User: The target is SecB from Bacillota, a chaperone of protein export.

Target sequence: MEKIYERLIQMVDLNNLYLHSISSKRYYPDPFQGNVDVDIGMSQRLEYYKDDFFAALAIFYIHAREENNPENKVFDIEFSYILEYRLQKSNDIHLEKEGLEEAIKLFVQRNVPVNIWPYARELISQLTMRMGFPPLLIGTYKYIPQSSASSE

Starting nanobody: EVQLVESGGGLVQPGGSLRLSCAASGRTFLLNIMAWFRQAPGQEREFVAGIVWLLDKTLYADSVRGRFTNSRDNSKNTLYLQMNSLRAEDTAVYYCAAGEDIRIARYWRESDLDYWGQGTLVTVSS

Where is the site?

Reply: It spans a helical surface, including target Gln109, Pro113 and Trp117, a strand from Asp37 to Gln44, and a loop bearing Tyr141. Numbering is sequential along each chain, not an antibody scheme. All structures and outcomes here are model predictions, untested by experiment.

User: Each mutant of the nanobody is compared with the parent sequence, the best so far. What does p.Leu30His do in CDR1?

Reply: It is predicted to be neutral, so the parent stays. Both residues hydrogen-bond to target Gln109 through their backbone, which needs no particular side chain.

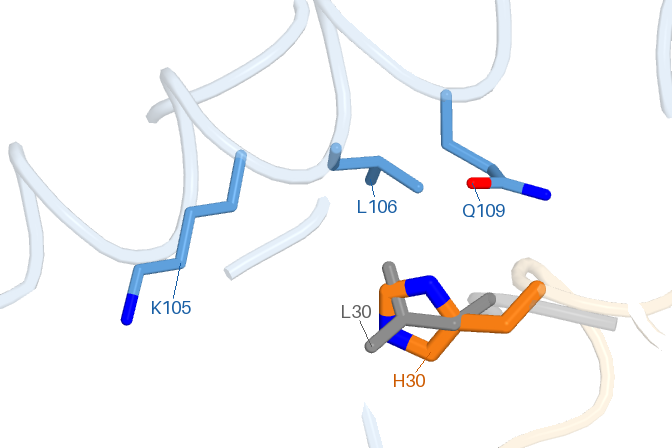
p.Leu30His beside target Lys105, Leu106 and Gln109, with the old side chain gray, the new one orange and target residues blue. In every panel, a dashed line is a polar contact in that particular model; the text counts only contacts that most of the models share.

User: And p.Leu55Ile in CDR2?

Reply: It ranks about the same and is not kept. Isoleucine rests on target Tyr141 as its isomer does, while binder Arg103 gains a hydrogen bond to target Tyr61.

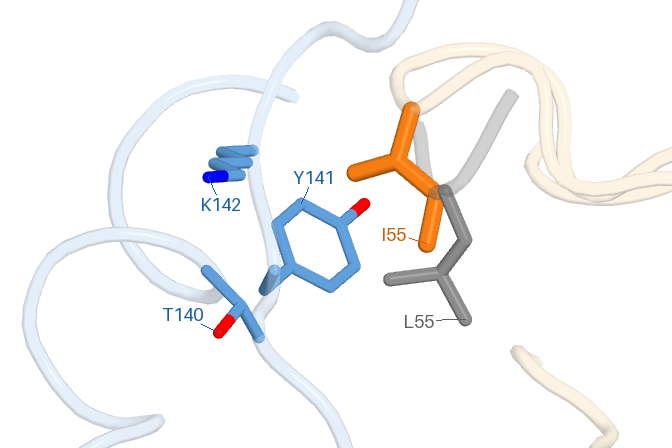
p.Leu55Ile near target Thr140, Tyr141 and Lys142.

User: What about p.Leu54Asp/p.Ile102Tyr, in CDR2 and CDR3?

Reply: Predicted affinity falls, and the pair is dropped. In the parent, Leu54 only grazes the target, while Ile102 pairs backbones with target Met42 and packs against Met42 and Pro113. The mutant has no reliable placement. Tyrosine may be too bulky, but the aspartate could equally be responsible.

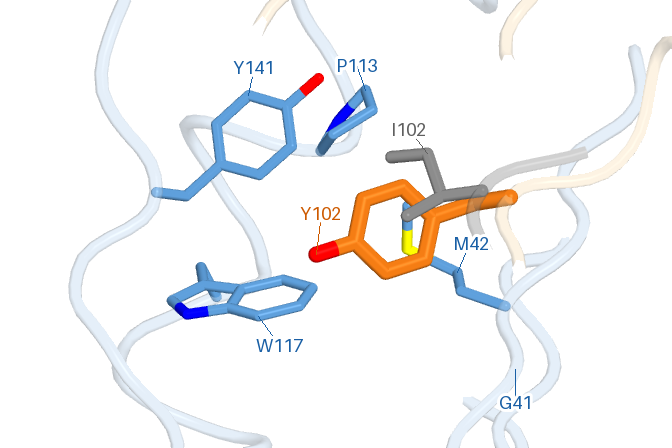
p.Ile102Tyr among target Met42, Pro113, Trp117 and Tyr141.

User: How does p.Asp56Leu/p.Arg103Asp fare in those same loops?

Reply: It ranks far worse and is discarded. Asp56 originally lies against target Ile144, and Arg103 brushes target Ile40 and Gly41. The new complex is too uncertain to interpret, though an acid near target Asp39 could be repelled.

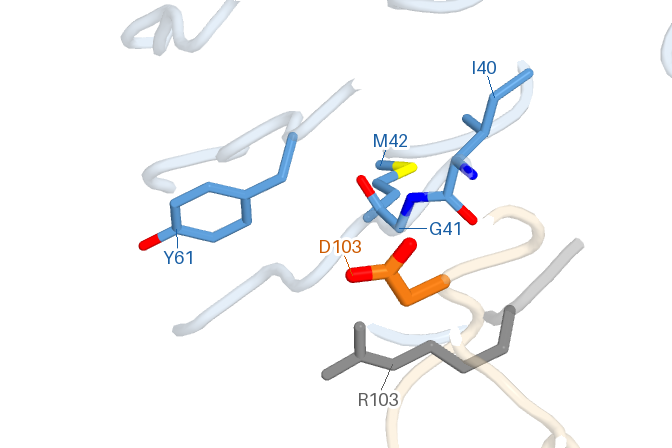
p.Arg103Asp laid onto the parent's pose, near target Ile40, Gly41 and Tyr61.

User: What happens with p.Leu30Tyr/p.Leu54Phe?

Reply: Predicted affinity rises, and this becomes the parent sequence. Tyr30 keeps the backbone bond to target Gln109, packs against that residue and hydrogen-bonds to target Glu102. Phe54 settles on target Pro113, where leucine had only glancing contacts nearby. The nanobody shifts, bringing its Leu55 onto target Trp117 and its Arg106 into a salt bridge with target Glu67. The larger rings plausibly cover more surface, but the credit cannot be divided.

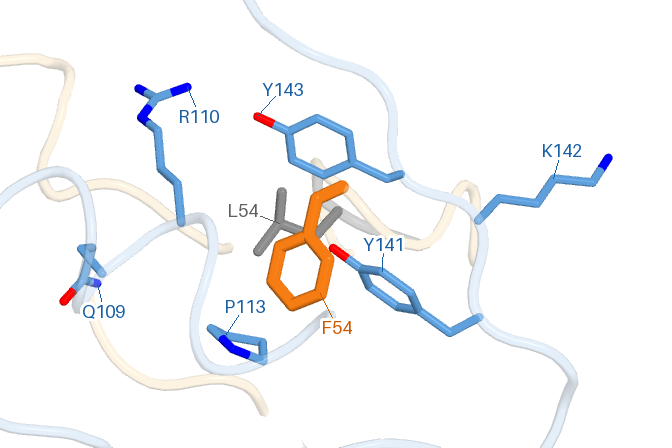
p.Leu54Phe near target Gln109, Arg110, Pro113 and Tyr141.

User: Can CDR3 take p.Ile102Leu?

Reply: It is predicted to be strongly deleterious and is rejected. The backbone pairing with target Met42 survives, but the side chain leaves Met42 and Pro113 for target Trp117 and Tyr141. Binder Phe54 also leaves Pro113, moving to target Lys142 and Tyr143. Isoleucine's branch close to the backbone seems to matter for the fit.

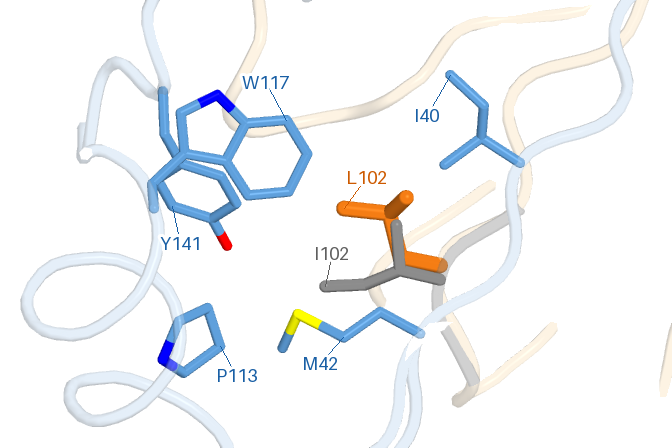
p.Ile102Leu among target Met42, Pro113, Trp117 and Tyr141.

User: And p.Tyr30Ser/p.Ala105Asp?

Reply: This is expected to hurt badly, leaving the parent in place. No dependable pose emerges. Serine removes the ring lying on target Gln109, and aspartate puts an acid where Ala105 touches target Asp39. Either could explain the loss.

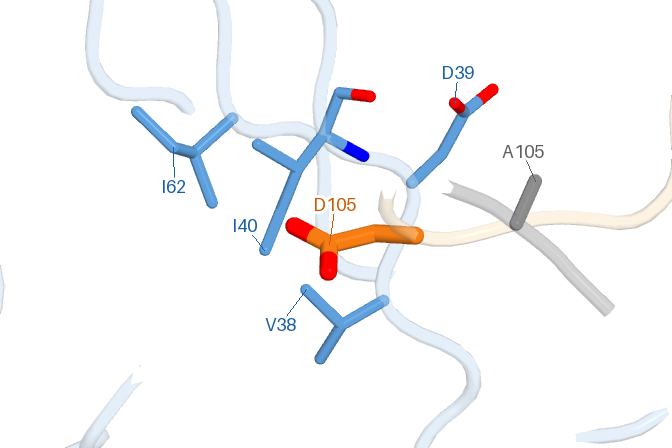
p.Ala105Asp laid onto the parent's pose, beside target Val38, Asp39 and Ile40.

User: Binder Arg27 in CDR1 forms a salt bridge with target Glu102. What does p.Arg27Phe do?

Reply: Predicted affinity is essentially unchanged, and arginine stays. Phenylalanine finds no lasting contact, which suggests the salt bridge contributes little.

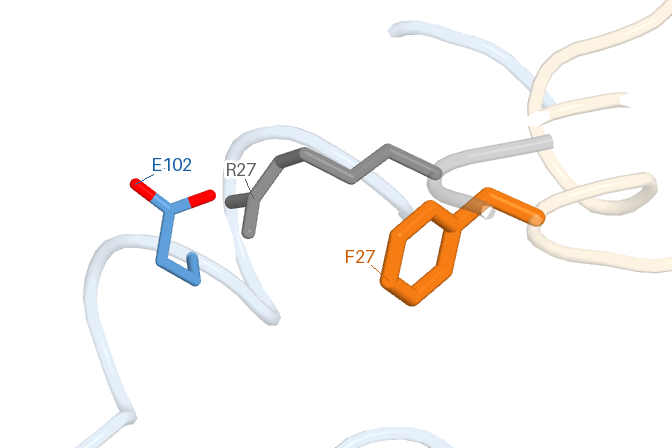
p.Arg27Phe near target Glu102.

User: What about p.Leu55Pro?

Reply: It is predicted to be beneficial and joins the parent sequence. Proline lies on target Trp117 just as leucine does, and binder Tyr30 gains a hydrogen bond to the backbone of target Glu102. Proline may steady CDR2 by restricting its backbone, though the contacts alone do not explain the gain.

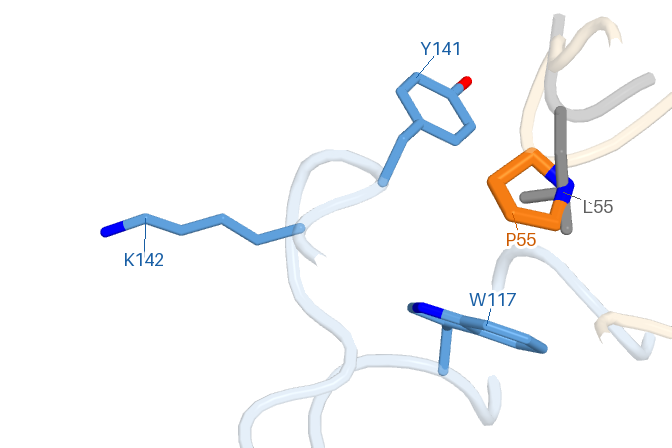
p.Leu55Pro near target Trp117, Tyr141 and Lys142.

User: How does p.Phe29Asp fare in CDR1?

Reply: It ranks better and is carried forward. Phe29 packs against target Glu2 and Leu106, with a backbone hydrogen bond to target Arg110. Aspartate instead forms a salt bridge with Arg110. That pairing apparently outweighs the lost packing, the nearby negative charge of Glu2 and the loss of binder Arg27's salt bridge.

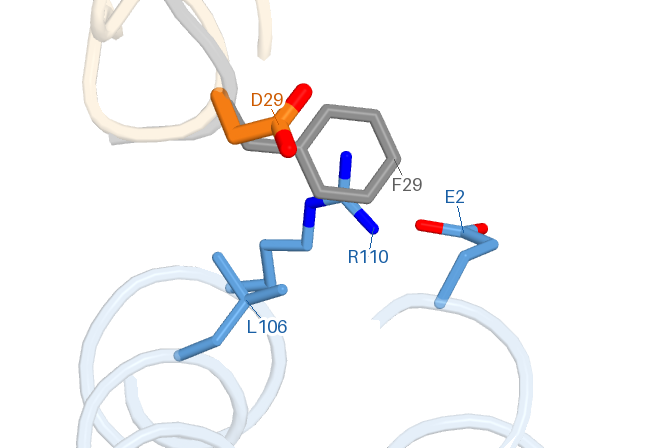
p.Phe29Asp among target Glu2, Leu106 and Arg110.

User: And p.Ala105Tyr in CDR3?

Reply: It is expected to hurt, so alanine stays. Tyrosine extends the packing from target Asp39 to Ile40, and binder Arg106 gains a backbone hydrogen bond to Asp39. However, binder Arg103 loses the salt bridge it makes with Asp39 in the current parent, which may be the greater cost.

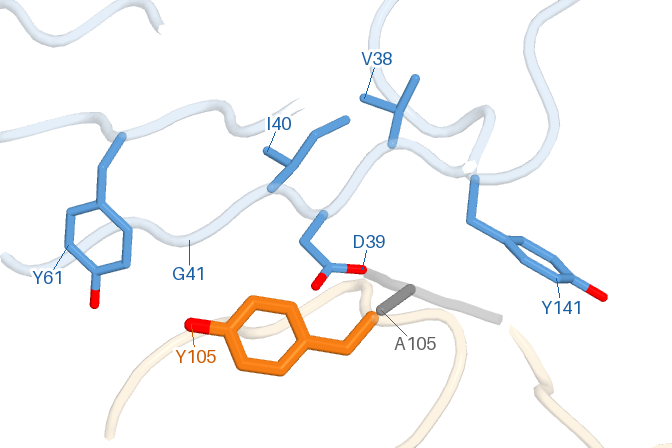
p.Ala105Tyr beside target Asp39, Ile40 and Tyr61.

User: What does p.Phe54Tyr do?

Reply: Predicted affinity falls sharply, and phenylalanine is retained. In this parent, Phe54 nestles against target Pro113, Val114 and Trp117, whereas tyrosine moves to target Tyr141 and Tyr143. As the pose shifts, binder Tyr30, Pro55 and Lys57 lose packing on target Lys105, Trp117 and Gly139, respectively. The nonpolar patch probably cannot accommodate the hydroxyl.

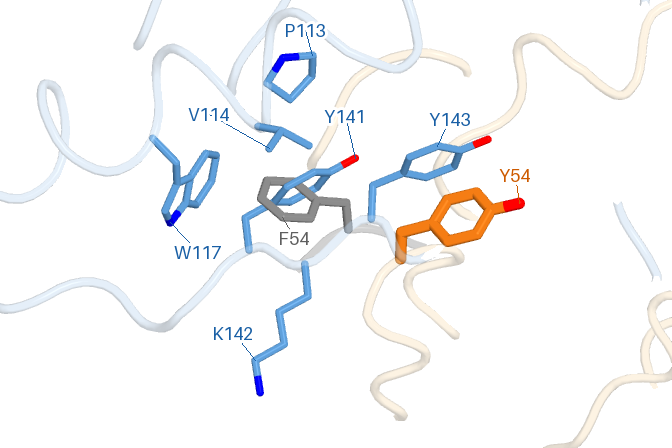
p.Phe54Tyr with target Pro113, Val114, Trp117, Tyr141 and Tyr143.

User: What if both starting leucines return, with p.Tyr30Leu/p.Phe54Leu?

Reply: The mutant ranks far worse and is set aside. Position 30 keeps its backbone bond to target Gln109 but loses its packing on Lys105, Leu106 and Gln109, and its hydrogen bond to Leu106's backbone. Leu54 and binder Pro55 leave the target's Trp117 patch for Tyr141 as the nanobody shifts. This supports the rings as a pair, without separating them.

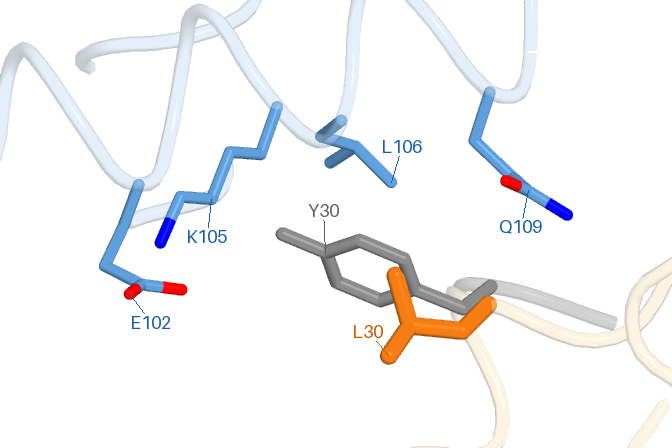
p.Tyr30Leu beside target Glu102, Lys105, Leu106 and Gln109.

User: How about p.Asp29Trp/p.Lys57His, in CDR1 and CDR2?

Reply: It is predicted to be highly deleterious, so the parent stands. Trp29 trades the salt bridge with target Arg110 for a backbone hydrogen bond and packing on Leu106 and Arg110. His57 touches target Tyr141 instead of Gly139. Binder Arg103 also loses its bridge to target Asp39, and binder Ile104 its contact with Gly139. The result fits a preference for aspartate over a ring at 29, although histidine may contribute.

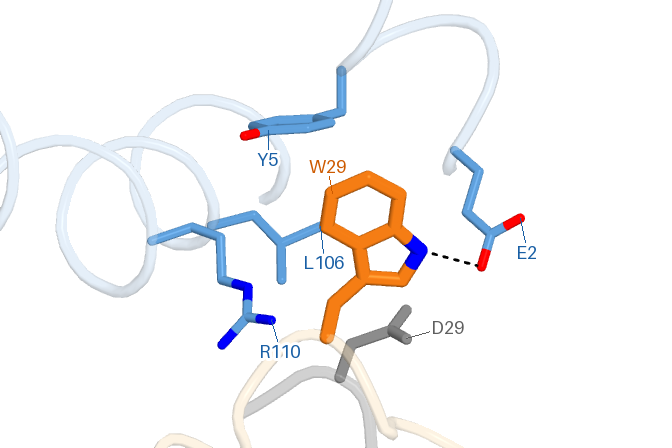
p.Asp29Trp near target Glu2, Tyr5, Leu106 and Arg110.

User: And p.Asp101Asn in CDR3?

Reply: It is predicted to be neutral and is not adopted. Both similarly shaped side chains rest on target Ser43, so the charge seems dispensable.

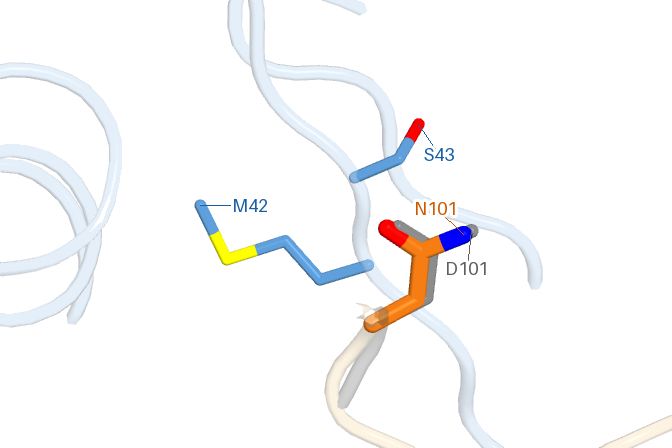
p.Asp101Asn beside target Met42 and Ser43.

User: What happens with p.Phe54Val/p.Arg103Lys?

Reply: Predicted affinity drops steeply, and neither replacement is kept. Val54 touches target Tyr141 instead of Pro113, Val114 and Trp117. Arg103 packs on target Asp39 and Tyr61, with a salt bridge to the first and a hydrogen bond to the second, whereas lysine merely skims target Ile40 and Gly41. Lysine keeps the charge but lacks arginine's flat, multiply hydrogen-bonding tip. Either loss could dominate.

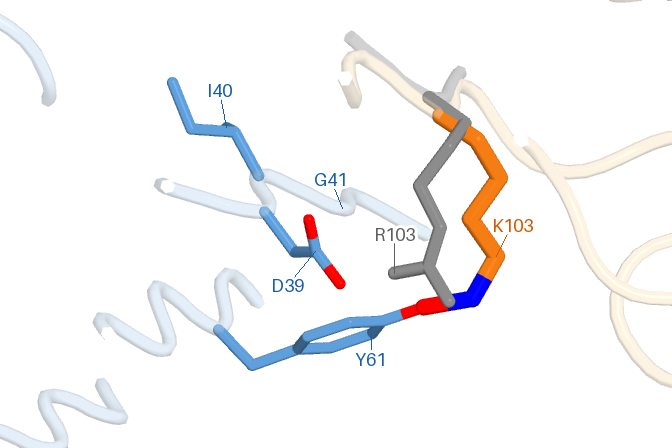
p.Arg103Lys near target Asp39, Ile40, Gly41 and Tyr61.

User: Which design is best overall?

Reply: The one carrying p.Phe29Asp/p.Leu30Tyr/p.Leu54Phe/p.Leu55Pro. It ranks far better than the start, with a confidently predicted interface.

Final sequence: EVQLVESGGGLVQPGGSLRLSCAASGRTDYLNIMAWFRQAPGQEREFVAGIVWFPDKTLYADSVRGRFTNSRDNSKNTLYLQMNSLRAEDTAVYYCAAGEDIRIARYWRESDLDYWGQGTLVTVSS

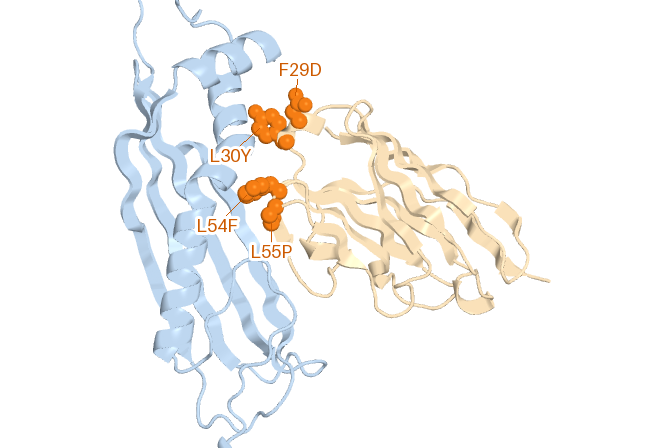
The final complex, with the target pale blue, the binder pale orange and side chains that differ from the start as orange spheres.

User: What does this target want from a binder?

Reply: The predictions favor a CDR3 that pairs backbones with the target's strand, binder Ile102 with Met42 and binder Ile104 with Ile40, while both side chains reach target Trp117. They favor a small residue at binder position 105, with arginines at 103 and 106 facing target Asp39 and Asp37, although 104 and 106 are never varied here.

On the helical surface, they favor binder Phe54 against target Pro113, Val114 and Trp117, with proline beside it at 55. In CDR1, they favor aspartate at 29 for target Arg110 and, on evidence from paired replacements, tyrosine at 30 along target Lys105, Leu106 and Gln109. The charges at binder positions 27 and 101 appear optional.

The clearest things to avoid are leucine at 102, a hydroxyl on the ring at 54, and tyrosine's bulk at 105. Acids facing target Asp39, small or aliphatic residues at 54, and lysine at 103 are also suspect, though those appear only in double mutants.